# Designing an antibody around a tryptophan on a YafQ toxin

A tryptophan sits on a helix near the N-terminus of our target, a YafQ family toxin from a Serratia type II toxin-antitoxin system. Around its broad ring lie other aromatic side chains and charges of both signs. Our binder is an antibody Fv. All structures and binding changes here come from computation, not measurement.

Target: MDYTSRFDKDWARYDKTGRHDMSLIQTVSALLVARQMIPAEYLDHPLTGEWSDNREMHLGGDFLLVYKIYEEKDLIMLVALGTHAELFK

Starting binder: VH: QVQLVQSGAEVKKPGASVKVSCKASGYTSMFDAYHWVRQAPGQGLEWMGRIKMVNPNPKYAPRLQDRVTMTRDTSTSTVYMELSSLRSEDTAVYYCARENLYRNDYWGQGTTVTVSS VL: DVVMTQSPLSLPVTLGQPASISCKSSQSLLDDEGDEDLNWFQQRPGQSPRRLIYWASDRASGVPDRFSGSGSGTDFTLKISRVEAEDVGVYYCMQDVQDPYTFGQGTRLEIK

Structure prediction before any mutation:
């Protein structure tokens, strides 16, 4: 697994707001690394348009984790965090 | 409380290798990045490289990449830096620094490596 | 490599007076996310370094508000509004816009 510069900066920004449970991201990331099923409440699904090849999970309210799986490299990339408006405007 | 405890001081001859350990205790995260930074006596800071806990592929400063190896043991929350083909100019204090995604960094106490004939 | 140049290299200051340290980079530190990837570190005598400022102007946790950072592109400044005895040490700027991360030469702050 790895994470992008955008994910790194999104994390710091959203943690500063104090409005989000950042521990959920560690929980779902552990599931991804273990290749385990993602619980249905996270609404894990593929994205479309310019974000095709990416997936998103819902971490409560309008707080989203965007990630991508590179099957040929056996790599999961955490790409971004944010609200729907901030990520897809 | 996060603490980084580094292995003890080392005295080496030119041409030898040194391996410094850095053990994190307390809260740790899979997203932590561990950097190695050295400081020669009376000199400034030099970044040597980093390794992330989620990714075993370290990144090295190009000046050192032929001689440095960084590894991690996720089960013990320990990172290692090995520097080979030691020269007198490698005499320095070697720091490990843990950087988390909250922009907090924690530094080990430093490990003095002295290279002398 | 990005070259980081600090001035002054030695900064004697009277207690309670302001201090200002300049850092110039050989290329822009503005990243694709719109942040200035410039950091300031403090190293007190006999201690490990600690981060004071990230993203040019954001204070790290636990850093007093008398420390402030500013600047953009290639020109950055660290200011201490009122120097205290505990501020003695060496201050380094560092860029993390690209590998290898590089530090300035350091500015030694001393009480005169």

H: and L: mark the binder's heavy and light chains, each numbered sequentially; target residues have no prefix. Each variant adds swaps to the parent, the best design so far.

## The N-terminus and nearby helix

If the parent acquires H:p.Val54Arg and H:p.Arg103Glu, which way does binding move?

Prediction: Sharply downward. H:Val54 lies against Met1, backbone bonded to backbone, while H:Arg103 pairs with Asp8. Glutamate could repel that aspartate, but the variant has no reliable modelled structure to confirm this.

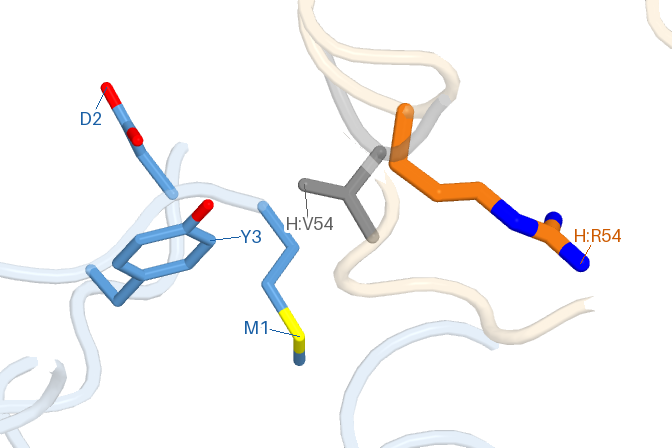
H:p.Val54Arg near Met1, Asp2 and Tyr3, with the old side chain gray, the new orange and target residues blue. Dashes in these pictures mark polar contacts in a single prediction; the text follows the consensus of the predictions, so the two can differ.

Imagine H:p.Val54Ile, H:p.Asn55Gly, L:p.Asp35Thr and L:p.Trp55Leu together. How does affinity compare?

Prediction: Far lower. In the parent, H:Asn55 hydrogen-bonds to Asp2, L:Asp35 pairs with Lys9 and Arg13, and L:Trp55 covers Lys9, Ala12 and Arg13. The variant's placement is uncertain, but it plausibly sacrifices both charge pairing and packing.

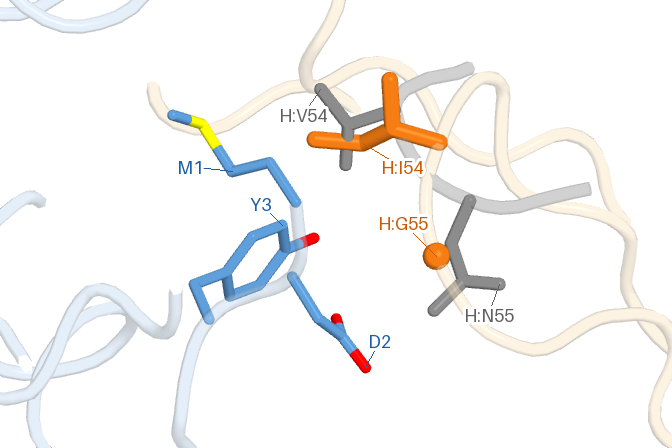
H:p.Val54Ile and H:p.Asn55Gly beside Met1, Asp2 and Tyr3.

Do H:p.Lys52Phe and L:p.Asp31Trp make a weaker or stronger partner?

Prediction: Much weaker, with no dependable docking. Neutral rings cannot reproduce the salt bridges from H:Lys52 to Asp2 and L:Asp31 to Lys9, which may explain the drop.

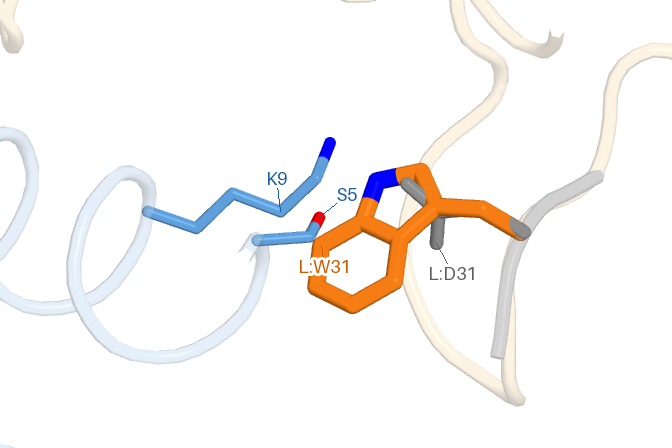
L:p.Asp31Trp laid onto the parent's pose, near Ser5 and Lys9.

## The rim around Trp11 and Gln26

Are H:p.Asn100Tyr and L:p.Asp99Ile worth making?

Prediction: Probably, yes; binding improves, and both carry forward. Neither position, in CDR-H3 and CDR-L3, touches the target consistently before or after, so the benefit may be indirect. Elsewhere, H:Phe31 gains Phe7 and L:Glu33 pairs with Lys9, while H:Tyr102 leaves Trp11.

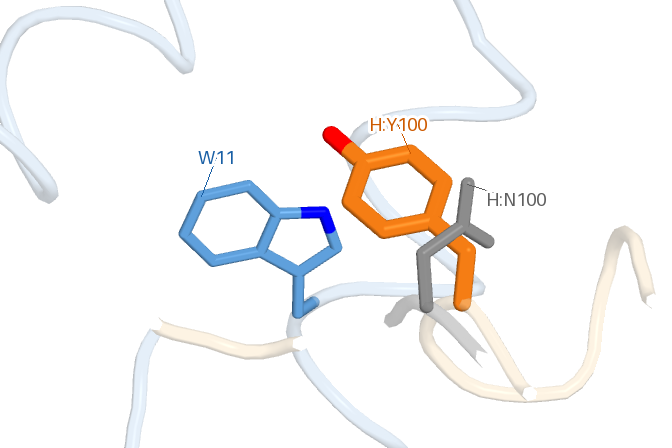
H:p.Asn100Tyr shown with Trp11.

Where does binding go with H:p.Ser29Gln and H:p.Asn104Tyr?

Prediction: Upward, making this the parent. H:Ser29 only grazes Gln26, whereas the longer glutamine hydrogen-bonds to it. H:104 has no lasting contact either way, though nearby H:Tyr102 gains Asp8 and Ala12. Either swap could be responsible.

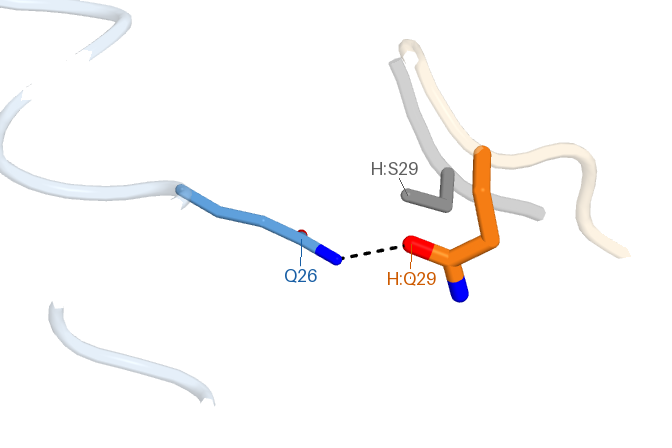
H:p.Ser29Gln beside Gln26.

Picture the parent with H:p.Gln29Ser and L:p.Tyr54Trp. How does affinity compare?

Prediction: Far lower. Serine gives up the Gln26 hydrogen bond, and framework position L:54 loses its faint touch on Lys16. H:Tyr102 also loses its Asp8 bond and Ala12 packing, while H:Glu99 sits near the like-charged Asp8.

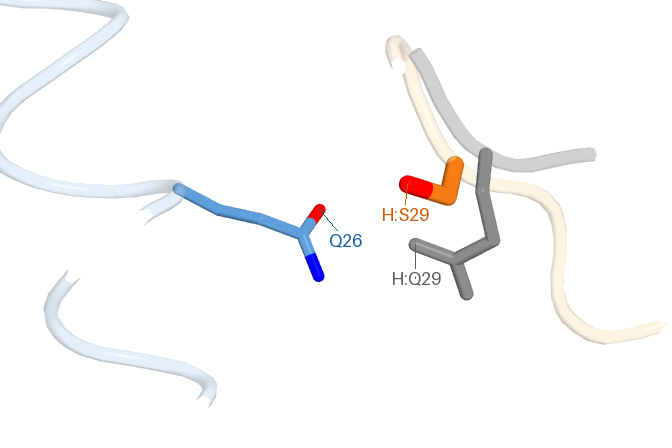
H:p.Gln29Ser beside Gln26.

Is a variant with H:p.Gln29Ser and L:p.Val97Leu weaker or stronger?

Prediction: Apparently neither, so the parent stays. H:Tyr27 takes over hydrogen bonding to Gln26, and L:97 remains without steady contact. The glutamine thus looks dispensable, casting suspicion on the previous variant's tryptophan in that setting.

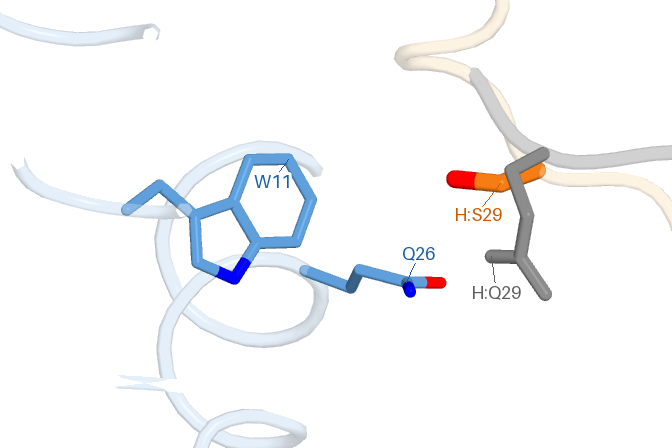
H:p.Gln29Ser with Trp11 and Gln26.

## Tyr3 and its neighbours

Is it worth trying H:p.Lys52Ile with H:p.Val54Trp?

Prediction: Probably not; binding falls steeply. Isoleucine still touches Asp2 and Tyr3 but cannot supply lysine's salt bridge or its bond to the Tyr3 backbone. The bulky tryptophan trades Met1 and Tyr3 for Val33.

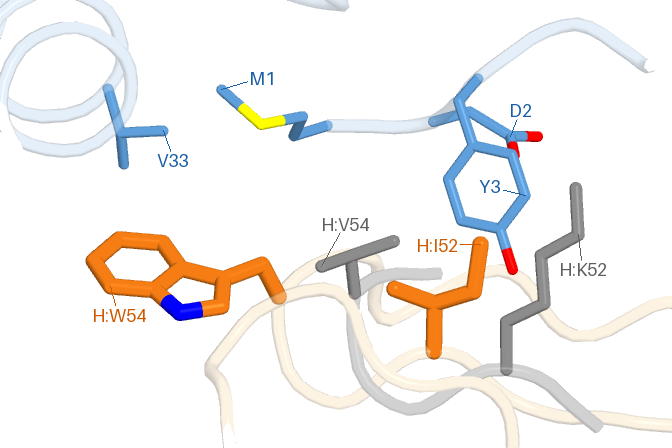
H:p.Lys52Ile and H:p.Val54Trp with Met1, Asp2, Tyr3 and Val33.

Which way do H:p.Phe31Tyr and L:p.Asp35Asn move binding?

Prediction: Far downward. Tyrosine hydrogen-bonds to Ser29 but loses phenylalanine's packing against Ile25 and Gln26. Neutral asparagine forfeits the salt bridges to Lys9 and Arg13. Both swaps look conservative, yet each removes interactions.

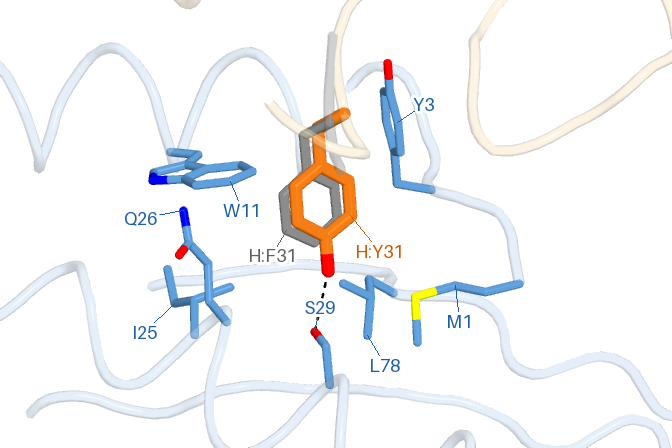
H:p.Phe31Tyr among Tyr3, Trp11, Ile25, Gln26, Ser29 and Leu78.

Suppose only H:p.Lys52Ser and L:p.Glu33Gln differ from the parent. What happens to affinity?

Prediction: It drops a long way. Serine seems too short to reach Asp2 and Tyr3. The glutamine bonds to Arg6's backbone but no longer rests against Lys9.

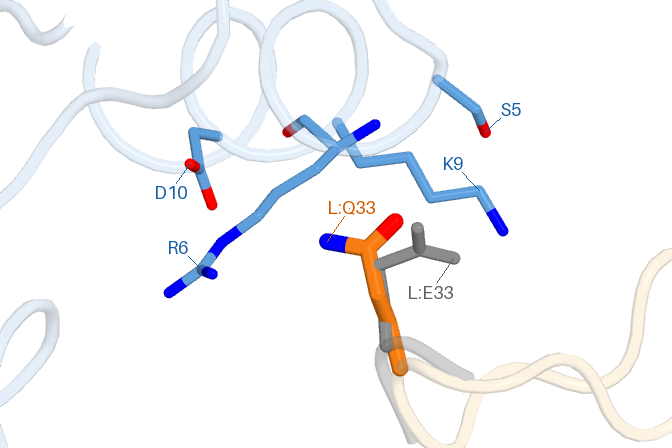
L:p.Glu33Gln near Ser5, Arg6, Lys9 and Asp10.

## The helix at Asp15 and Lys16

Do H:p.Ala33Trp and H:p.Arg103Met weaken or strengthen the binder?

Prediction: They weaken it greatly. In this parent, H:Arg103 pairs with Asp15 and bonds to Ala12's backbone. Methionine, lacking the charged tip, keeps only the Lys16 packing. The tryptophan merely brushes Tyr3 and Asp8.

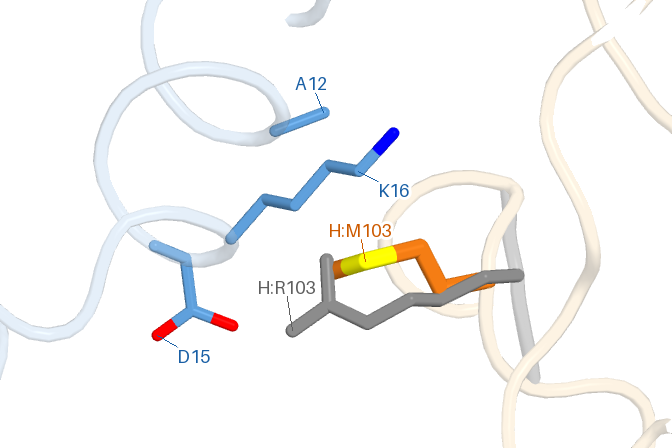
H:p.Arg103Met beside Ala12, Asp15 and Lys16.

What about H:p.Gln29Ser, H:p.Asp105Leu, L:p.Tyr54Trp and L:p.Asp58Glu: worth it?

Prediction: Probably, yes; binding improves, and all four carry forward. L:Trp54 now lies against Ala12 and Lys16, and the longer L:Glu58 forms a salt bridge with Lys16, which both predecessors only grazed. H:29 loses its Gln26 bond, and H:105 still lacks steady contact. The serine and tryptophan fared badly together earlier, so their value seems to depend on the accompanying swaps.

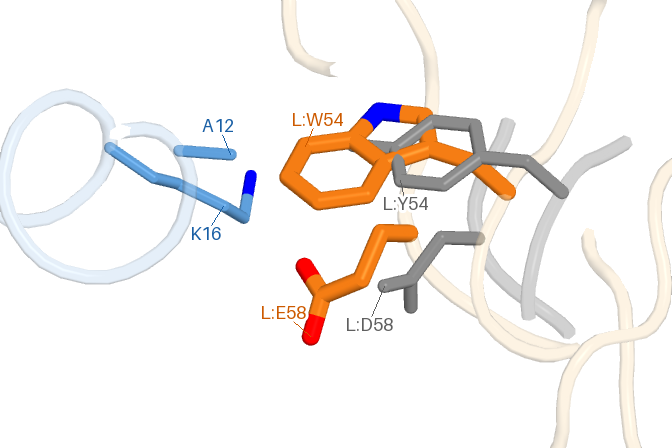
L:p.Tyr54Trp and L:p.Asp58Glu with Ala12 and Lys16.

## The aromatic patch and its charged border

If the parent takes on H:p.Lys52Trp and L:p.Asp37Gln, where does binding go?

Prediction: Steeply downward. No trustworthy complex emerges, but removing the charges that pair H:Lys52 with Asp2 and L:Asp37 with Lys9 is a likely cause.

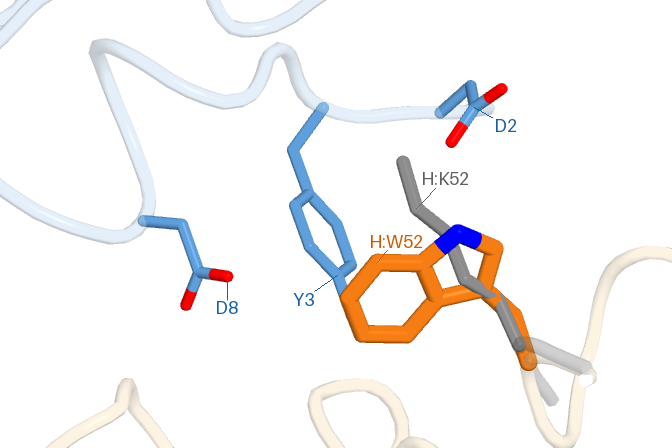
H:p.Lys52Trp laid onto the parent's pose, near Asp2, Tyr3 and Asp8.

Imagine adding H:p.Leu101Gln and H:p.Tyr104Arg. How does affinity compare?

Prediction: Lower. Polar glutamine keeps leucine's contact with Trp11 but loses Phe7. H:Tyr104 by now leans on Trp11 and hydrogen-bonds to Asp15, and arginine does neither. This patch seems to prefer greasier partners.

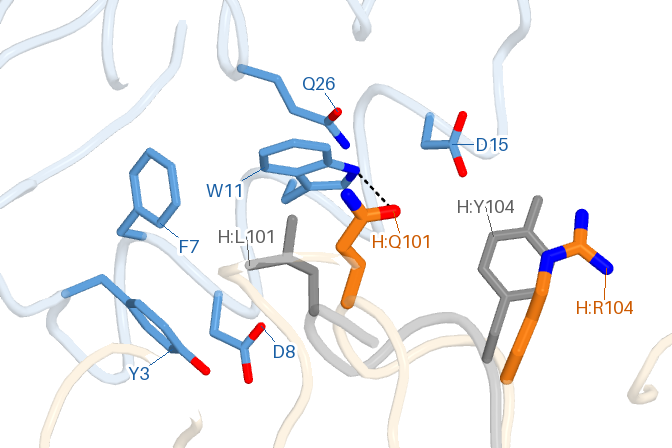
H:p.Leu101Gln and H:p.Tyr104Arg around Phe7, Trp11 and Asp15.

Is the variant with H:p.Phe31Trp and L:p.Trp54Glu a weaker or stronger partner?

Prediction: Much weaker. The larger ring at H:31 reaches Met1 but loses Phe7, Ile25, Gln26 and the backbone bond to Tyr3, suggesting a poor fit. Glutamate at L:54 abandons Ala12 and Lys16 despite complementing the lysine's charge.

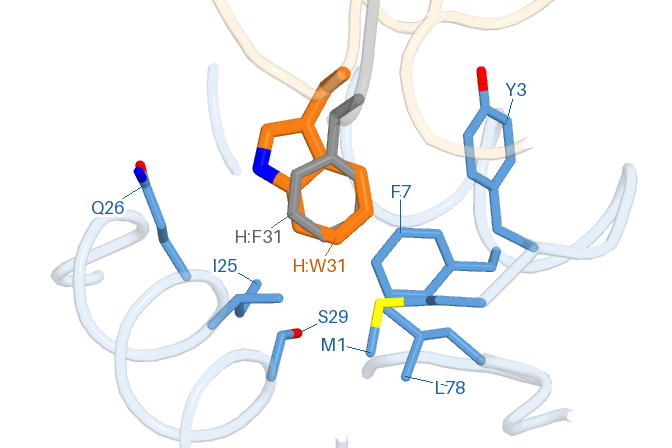
H:p.Phe31Trp among Met1, Tyr3, Phe7, Ile25, Gln26, Ser29 and Leu78.

Would H:p.Lys52Tyr, H:p.Leu101His, L:p.Asp35Ile and L:p.Arg59Asp pay off?

Prediction: Probably not; binding falls sharply. Histidine preserves leucine's packing and adds a bond to Asp8, while L:59 stays unengaged. The likelier costs are the lost salt bridges from H:52 to Asp2 and L:35 to Arg13, which leave those positions only packing against Tyr3 and Lys9.

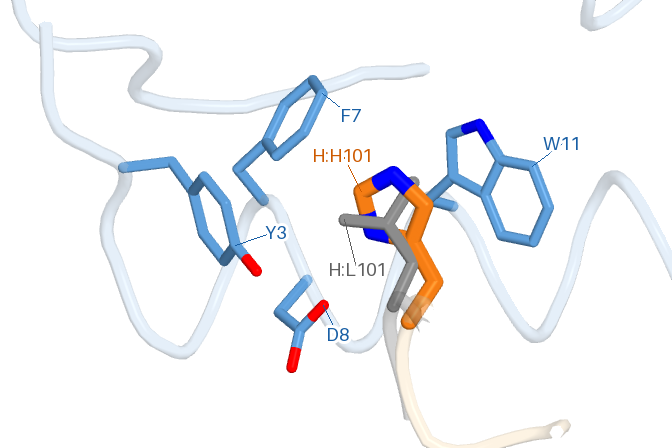
H:p.Leu101His with Tyr3, Phe7, Asp8 and Trp11.

Which way does binding move with H:p.Ser29Arg, H:p.Asn55Arg, H:p.Tyr102Phe and H:p.Arg103Gln?

Prediction: Far downward. H:29 still only skims Gln26, H:55 leaves Asp2 for Leu75, and H:102 loses Lys9. At H:103, the Asp15 salt bridge becomes a hydrogen bond, and packing against Trp11 and Lys16 disappears. Neighbouring H:Tyr104 also lets go, so the damage may be shared.

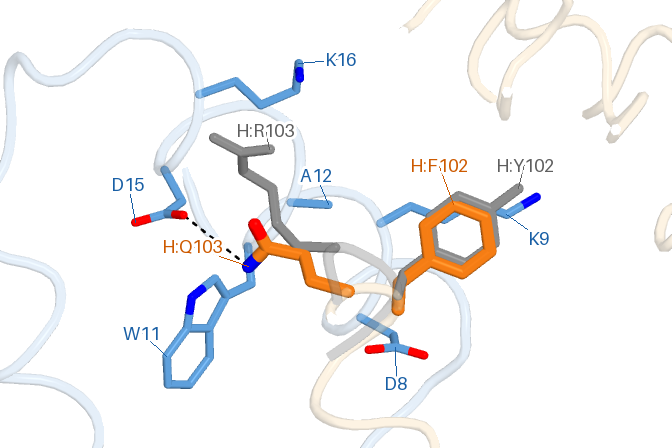
H:p.Arg103Gln and H:p.Tyr102Phe along Asp8, Lys9, Trp11, Ala12, Asp15 and Lys16.

## The whole interface

The best design carries H:p.Asn100Tyr, H:p.Asn104Tyr, H:p.Asp105Leu, L:p.Tyr54Trp, L:p.Asp58Glu and L:p.Asp99Ile, with H:29 back to serine. It is predicted to bind far better than the start, with moderate confidence in its modelled interface.

Final binder: VH: QVQLVQSGAEVKKPGASVKVSCKASGYTSMFDAYHWVRQAPGQGLEWMGRIKMVNPNPKYAPRLQDRVTMTRDTSTSTVYMELSSLRSEDTAVYYCAREYLYRYLYWGQGTTVTVSS VL: DVVMTQSPLSLPVTLGQPASISCKSSQSLLDDEGDEDLNWFQQRPGQSPRRLIWWASERASGVPDRFSGSGSGTDFTLKISRVEAEDVGVYYCMQDVQIPYTFGQGTRLEIK

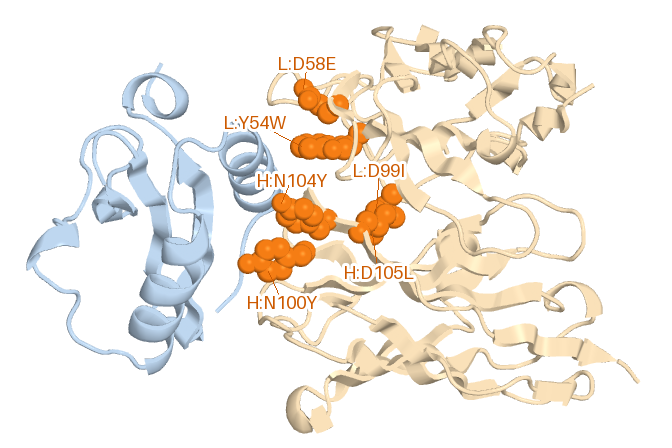
The final complex, with the target pale blue, the binder pale orange and side chains changed from the start as orange spheres.

The predictions favor a hydrophobic centre: phenylalanine at H:31 among Tyr3, Phe7, Ile25 and Leu78, with H:Tyr100, H:Leu101 and H:Tyr104 around Trp11. Rings at H:102 and L:55 cover the neighbouring helix surface.

Around that centre, they favor matched charges: H:Lys52 for Asp2, H:Arg103 for Asp15, and aspartates at L:31, L:35 and L:37 for Lys9 and Arg13. At Lys16 they favor L:Trp54 accompanied by L:Glu58, a pairing seen only alongside H:Leu105.

They argue against removing those charges, enlarging H:Phe31, or crowding H:54 and H:55 with big side chains. Since every variant combines swaps, these preferences are inferences. The most repeated concerns H:Lys52: every variant that replaces it is predicted to bind far worse.